The starting design is an 88-residue minibinder that lays two helices across its target, a PadR N-terminal domain-containing transcription regulator. Every structure and binding effect described here is inferred by computation, not observed.

Target sequence: MGRSSVNGQLDLLLLSSLGAGEAHGYALIARIHERSGARIELQEGSVYPALHKLEAAGCVASRWADDDGGRRRVYALTGAGHAALARKVEEWRGFSAAVRGVLGAAS

Starting binder: FKGWTRAELLAERAKLERQINAVFRKYGKLEKAYDAAQEAKMKRTGDGPMNAAERKLFGKLNAKFAKLRHQLWPLNKKLREVERRLAQ

Folding the sequences together gives this model.
């Protein structure tokens, strides 16, 4: 599964990763990469615009945090974000089941 | 890390943490630069397309991110393994 084939599911991946807890952008990328068995490597150029759109839609909130490494934006799901995640998971489950049906019995 | 003592594992954890923090400070500076560039582009055109100057700037920032991410991946992987061993 390549980077271009995951773009249609980018919101699902980001919301799901944030469902595991608030995180800065590197942590989201790392979580998705690790949990996908290294199959999904998102780039910051895809992630940050998507987070911006999710924040504008009210699904994600962010705050600046300062430490010895400098300022870093931390993202978290809002209530609307949790609801959006639930809907997207259900949509994915329905789609995945439909695709598996077309492809036939699992080998 | 097979056969490593606890003292050796603790020393390796400290070394990896120092290496990770050094790279992560560079990553953080790049995040601030990216955020500033994204804010400027959004003010200029909202959801509209990037102009040529913006495409060049974001291309450079993304390349720098990739270099730092690929430095961080193996270090974080080693740190998780060391921490796993220490938890046993």
């Amino acid at each position: 599964m390549g980077r271009s084939s995951v773009n249609g599911q980018l919101d699902l991946l980001l919301l799901s990763s944030l469902g595991a807890g608030e995180a800065h952008g590197y942590a989201l990328i790392a979580r998705i990469h690790e949990r996908s068995g290294a199959r999904i490597e998102l780039q910051e150029g895809s992630v940050y615009p998507a987070l911006h759109k999710l924040e504008a839609a009210g699904c994600v909130a962010s705050r600046w945090a300062d430490d010895d490494g400098g300022r870093r934006r931390v993202y978290a799901l809002t209530g609307a974000g949790h609801a959006a995640l639930a809907r997207k998971v259900e949509e994915w489950r329905g789609f995945s089941a439909a695709v598996r049906g077309v492809l036939g019995a699992a080998s | 890390f097979k056969g490593w003592t606890r003292a050796e594992l603790l020393a390796e954890r400290a070394k990896l943490e120092r290496q990770i923090n050094a790279v992560f400070r560079k990553y953080g500076k790049l995040e601030k630069a990216y955020d500033a560039a994204q804010e400027a582009k959004m003010k200029r055109t909202g959801d509209g397309p990037m102009n040529a100057a913006e495409r060049k700037l974001f291309g450079k920032l993304n390349a720098k991110f990739a270099k730092l991410r690929h430095q961080l991946w193996p270090l974080n992987k080693k740190l998780r393994e060391v921490e796993r061993r220490l938890a046993q």

On the binder's first helix, Phe24 and Tyr27 lie against target Tyr26, while Asp35 reaches target Trp64 and Arg73 on the strands. On the second, Phe65 rests on target Glu44 and Tyr48, and Trp73 meets the target helix carrying Ile29, Ala30 and His33. Binder Arg69 and Arg80 pair with target glutamates. This design is the first template, the best so far, on which each mutant is built.

Arg25 to Lys, on the binder's first helix, is expected to leave affinity about the same. Arginine lies against target Gly69, whereas lysine only grazes Asp68 and Gly69, so close contact with this loop seems to matter little here.

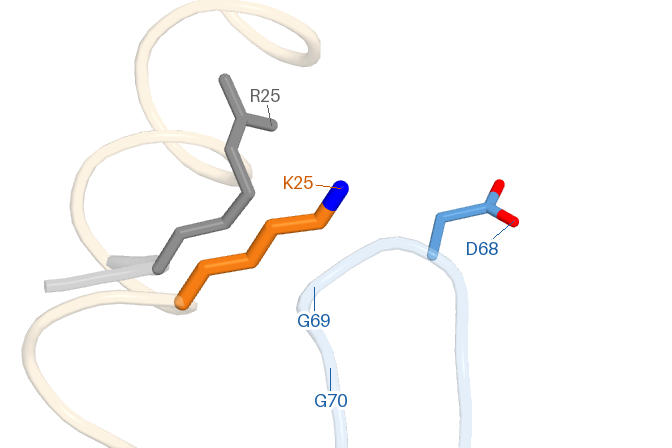
Arg25 to Lys beside target Asp68, Gly69 and Gly70, with the old side chain gray, the new one orange and target residues blue. Only one of the repeated predictions is pictured each time, with dashes for its possible hydrogen bonds; the text follows the consensus of the predictions, so the two can differ.

Phe65 to Lys, on the second helix, is predicted to weaken binding severely. The ring packs against target Glu44 and Tyr48, and with lysine the complex cannot be modelled reliably. A flexible, charged chain is probably a poor substitute for that flat, nonpolar surface.

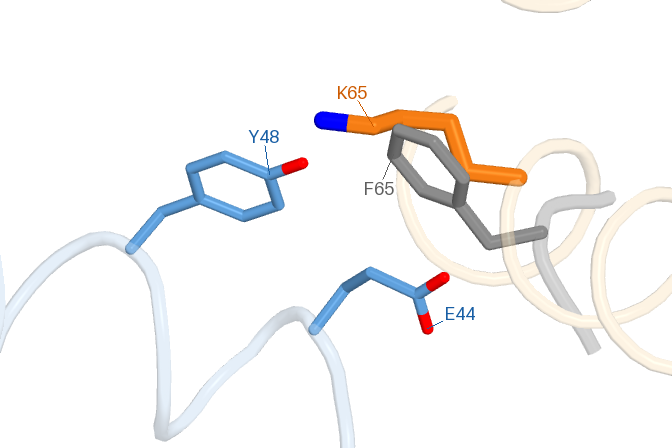
Phe65 to Lys, with target Glu44 and Tyr48.

Arg80 to Lys, farther along that helix, makes no appreciable difference to predicted binding. Either residue forms a salt bridge with target Glu34, which suggests that the positive charge is what counts.

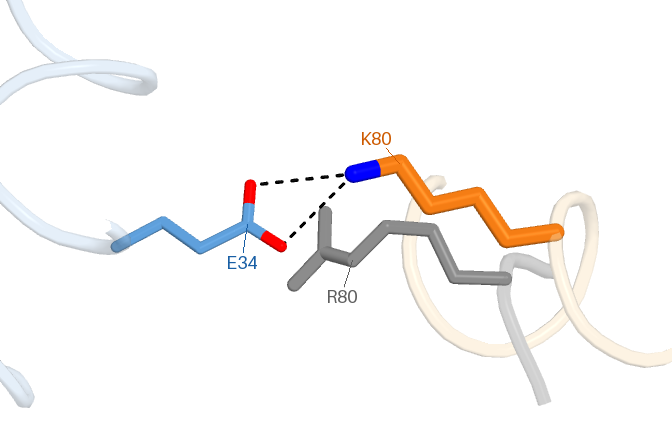
Arg80 to Lys beside target Glu34.

Arg80 to Tyr is expected to reduce affinity greatly. No dependable binding arrangement emerges, so there are no new contacts to read. A neutral ring cannot form the salt bridge to target Glu34, though its bulk may also be responsible.

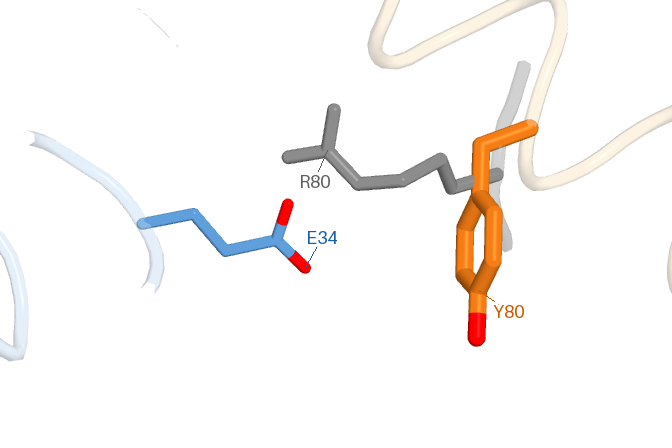
Arg80 to Tyr beside target Glu34.

Trp73 to Phe, on the second helix, is predicted to strengthen binding, and this mutant becomes the template. Phenylalanine gives up the indole's hydrogen bond to target Glu41, but still packs against Ala30, His33 and Glu41 and now meets Tyr26. The smaller ring may seat more comfortably against this target helix.

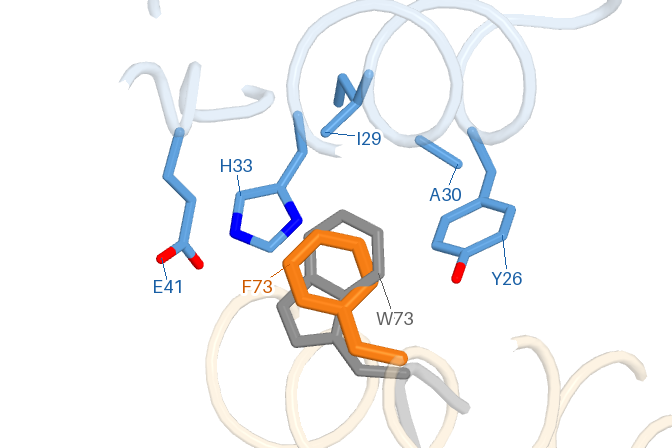
Trp73 to Phe among target Tyr26, Ile29, Ala30, His33 and Glu41.

Phe24 to Leu, on the first helix, is expected to enhance affinity and is carried forward. Leucine keeps the packing on target Tyr26 and Arg72, but loses target His24 and a backbone hydrogen bond to Arg72. Meanwhile, binder Glu31 and Phe65 gain packing on target Tyr48, and binder Lys32 on target Trp64. Less bulk here perhaps lets the rest of the interface settle.

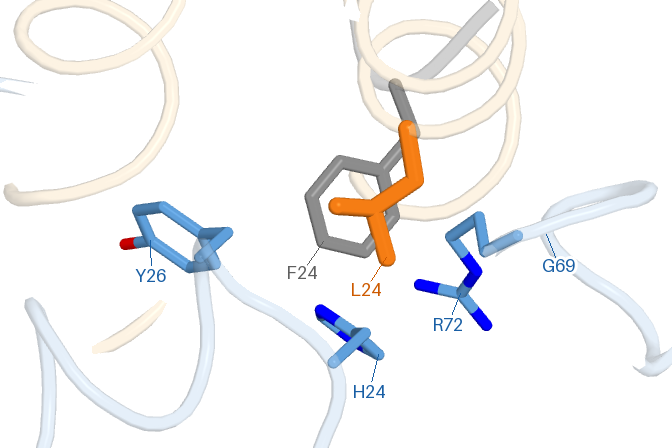
Phe24 to Leu, with target His24, Tyr26, Gly69 and Arg72.

With Phe73 to Leu, binding is predicted to weaken, so phenylalanine stays. Leucine still touches target Tyr26, Ala30, His33 and Glu41, but misses Ile29, which the ring reaches in the current template. It probably fills the site less completely.

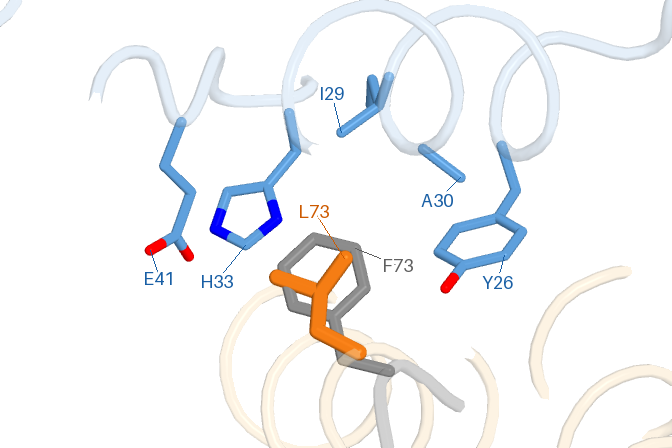
Phe73 to Leu among target Tyr26, Ile29, Ala30, His33 and Glu41.

Phe73 to Pro is expected to reduce affinity sharply, and the binder can no longer be placed with confidence. Proline removes the ring that packs on the target and, lacking a backbone amide hydrogen, probably distorts the second helix too.

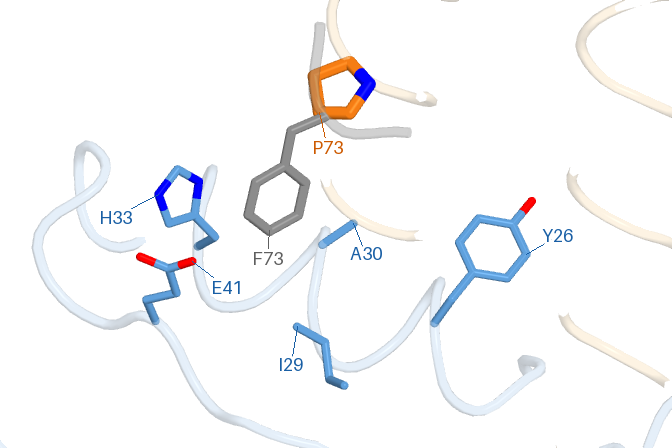
Phe73 to Pro among target Tyr26, Ile29, Ala30, His33 and Glu41.

Phe65 to Tyr brings a large predicted loss of affinity. Both rings lie against target Glu44 and Tyr48, so the contacts do not explain it. One possibility is that the added hydroxyl is costly to bury there.

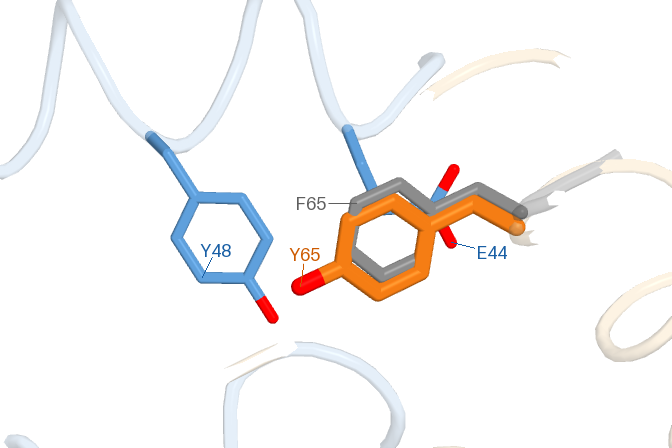
Phe65 to Tyr, with target Glu44 and Tyr48.

Asn76 to Ala, on the second helix, is predicted to weaken binding. Asparagine both packs against target Tyr26 and hydrogen-bonds to it, while alanine hardly reaches it. Binder Phe73 also loses target Ile29, so the amide may help hold this stretch in position.

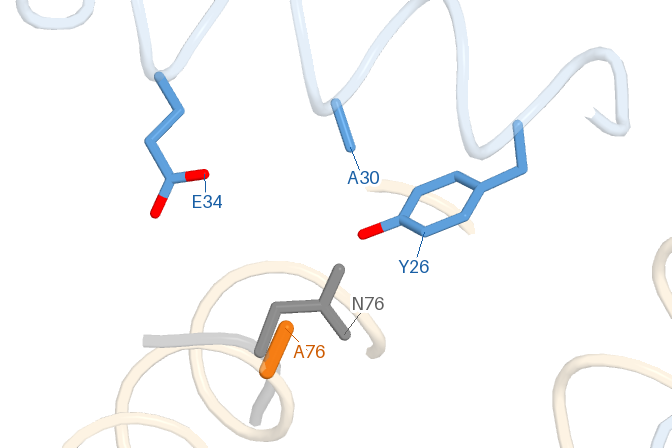
Asn76 to Ala near target Tyr26, Ala30 and Glu34.

Asn76 to Val is expected to reduce affinity far more. As with alanine, the hydrogen bond goes, target Tyr26 is only brushed, and binder Phe73 parts from target Ile29. The extra penalty is not evident in the contacts, but may reflect how poorly a beta-branched residue suits a helix.

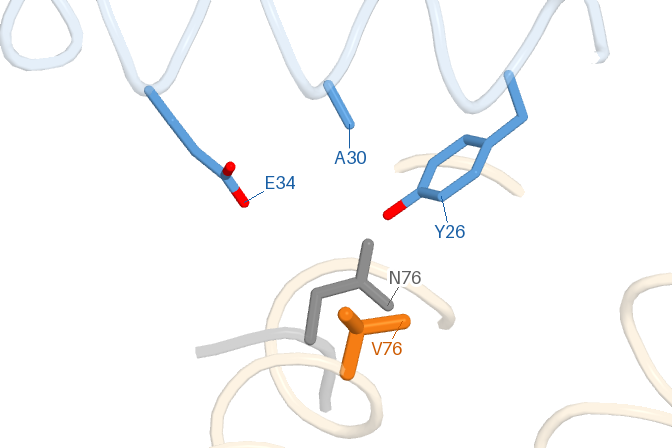
Asn76 to Val near target Tyr26, Ala30 and Glu34.

Asp35 to Leu, on the first helix, is predicted to strengthen binding, and it joins Leu24 and Phe73 in the template. A salt bridge to target Arg73 gives way to packing against target Tyr48, Trp64 and Arg73. Two aromatic rings and an arginine's aliphatic stem offer considerable nonpolar surface, and covering it is apparently worth more than pairing the charge.

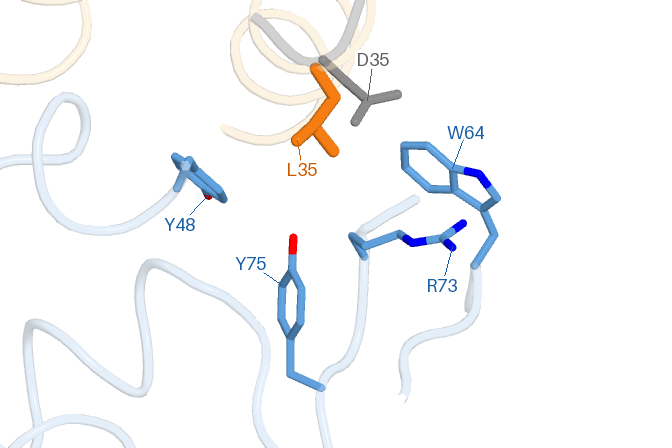
Asp35 to Leu among target Tyr48, Trp64, Arg73 and Tyr75.

Changing binder Leu72 to Arg, on the second helix, is expected to reduce affinity. Arginine keeps the packing on target Tyr26 and adds a hydrogen bond to its backbone. However, binder Asn21 and Leu24 lose their contacts with the target's Asp68–Gly69 loop, so the local gain may come at the expense of the overall fit.

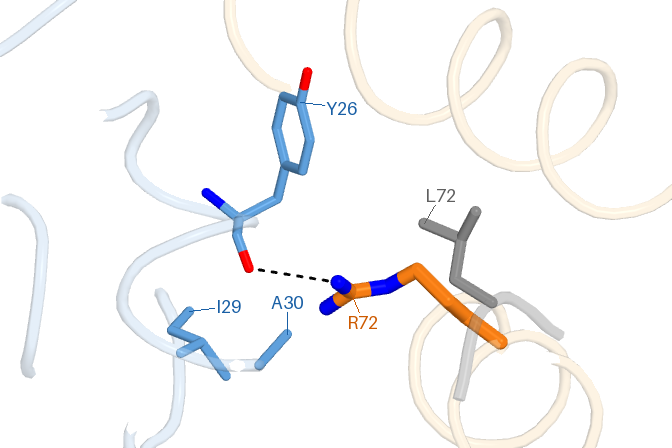
Leu72 to Arg, with target Tyr26, Ile29 and Ala30.

Thr45 to Val, in a binder loop, leaves predicted affinity essentially unchanged and is not kept. Neither residue makes lasting contact with the target, which fits the lack of effect.

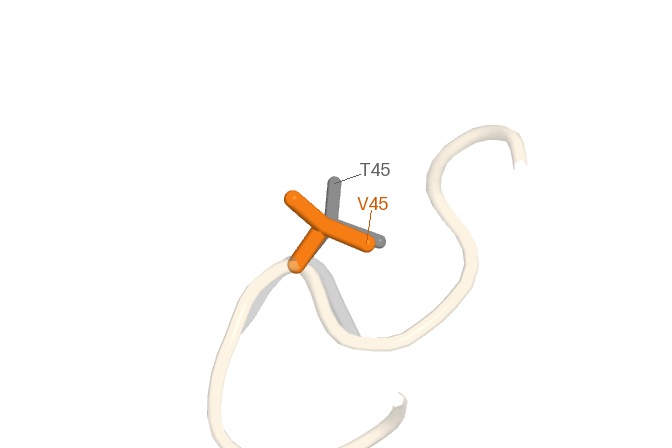
Thr45 to Val, with no target residue near enough to draw.

Arg69 to Leu, on the second helix, is predicted to weaken binding drastically. Arginine forms salt bridges with both target Glu41 and Glu44, whereas leucine merely skims Ile29 and Glu44. Binder Phe65 also loses its packing on target Tyr48, and binder Asn76 its hydrogen bond to target Tyr26. The charge pairing seems to anchor much of this helix.

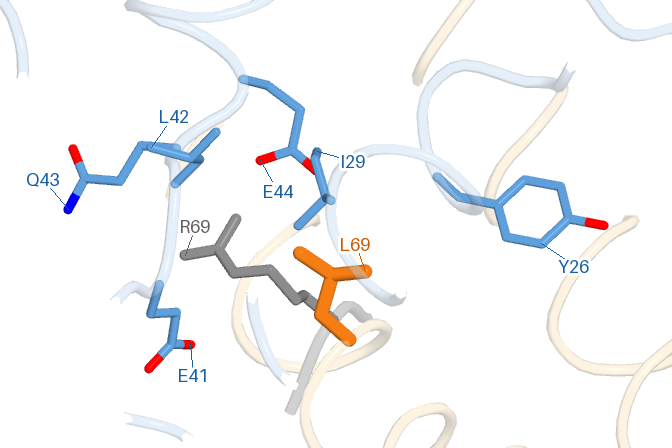
Arg69 to Leu among target Tyr26, Ile29, Glu41, Leu42, Gln43 and Glu44.

For Phe65 to Arg, the expectation is reduced affinity. Arginine still lies on target Glu44 and Tyr48, but binder Leu35 loses its contact with that tyrosine, among other shifts. The flat guanidinium may imitate a ring in part, yet like lysine and tyrosine it brings polarity to a site that appears to disfavor it.

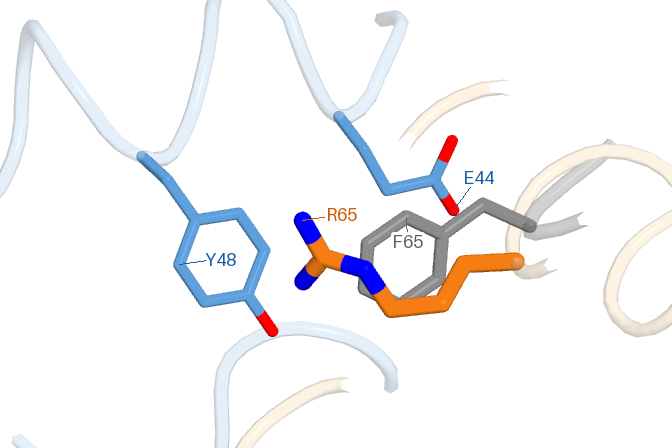
Phe65 to Arg, with target Glu44 and Tyr48.

Asn62 to Leu, on the second helix, is predicted to bind about as well as the template, which stays as it is. A hydrogen bond to the backbone of target Gly45 is exchanged for packing on Glu44 and Gly45, apparently an even trade.

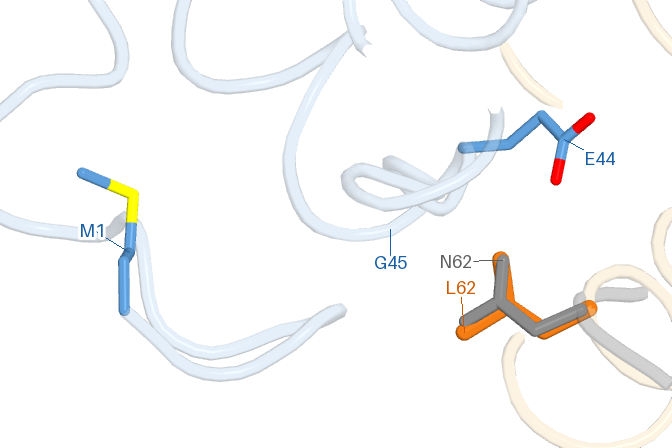
Asn62 to Leu near target Met1, Glu44 and Gly45.

Asn21 to Arg, on the first helix, has little expected effect on affinity and is not adopted. Asparagine touches target Asp68 and Gly69, while arginine packs only on Asp68 and forms no salt bridge. As at binder position 25, the details of contact with this loop seem unimportant.

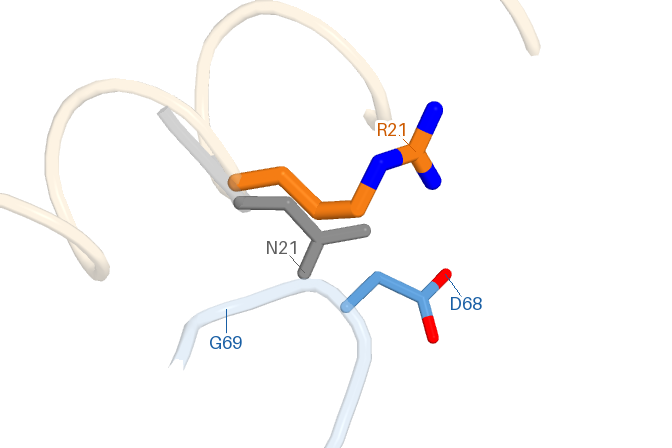
Asn21 to Arg beside target Asp68 and Gly69.

The best design overall combines three mutations: Phe24 to Leu, Asp35 to Leu and Trp73 to Phe. Its interface is modelled with confidence, and it is predicted to bind far more strongly than the starting design.

Final binder: FKGWTRAELLAERAKLERQINAVLRKYGKLEKAYLAAQEAKMKRTGDGPMNAAERKLFGKLNAKFAKLRHQLFPLNKKLREVERRLAQ

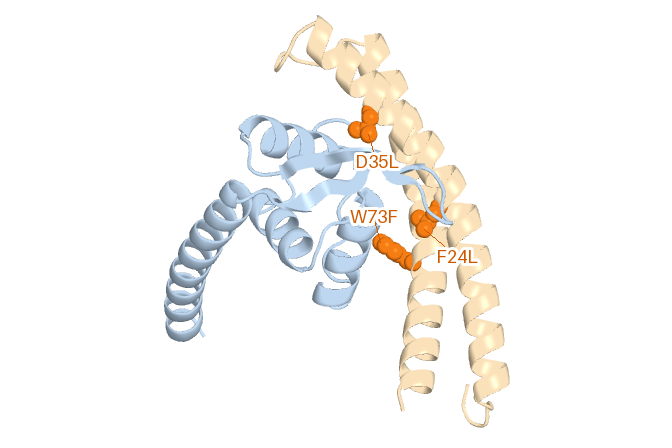
The whole final complex, with the target pale blue, the binder pale orange and side chains that differ from the start as orange spheres.

For this target, the predictions favor nonpolar side chains of well-matched size at four binder positions. Leucine is preferred at 24, against target Tyr26, and at 35, against target Tyr48, Trp64 and Arg73. Phenylalanine is preferred at 65, over target Glu44 and Tyr48, and at 73, where it outranks both tryptophan and leucine. Around this packing they favor specific polar partners: binder Arg69 for target Glu41 and Glu44, binder Asn76 for target Tyr26, and arginine or lysine at binder position 80 for target Glu34.

Binder positions 21, 25, 45 and 62 tolerate the substitutions tried. The predictions argue against polar or charged groups at 65, even a single hydroxyl, and against arginine in place of Leu72, proline at 73, alanine or valine at 76, and giving up the positive charge at 69 or 80.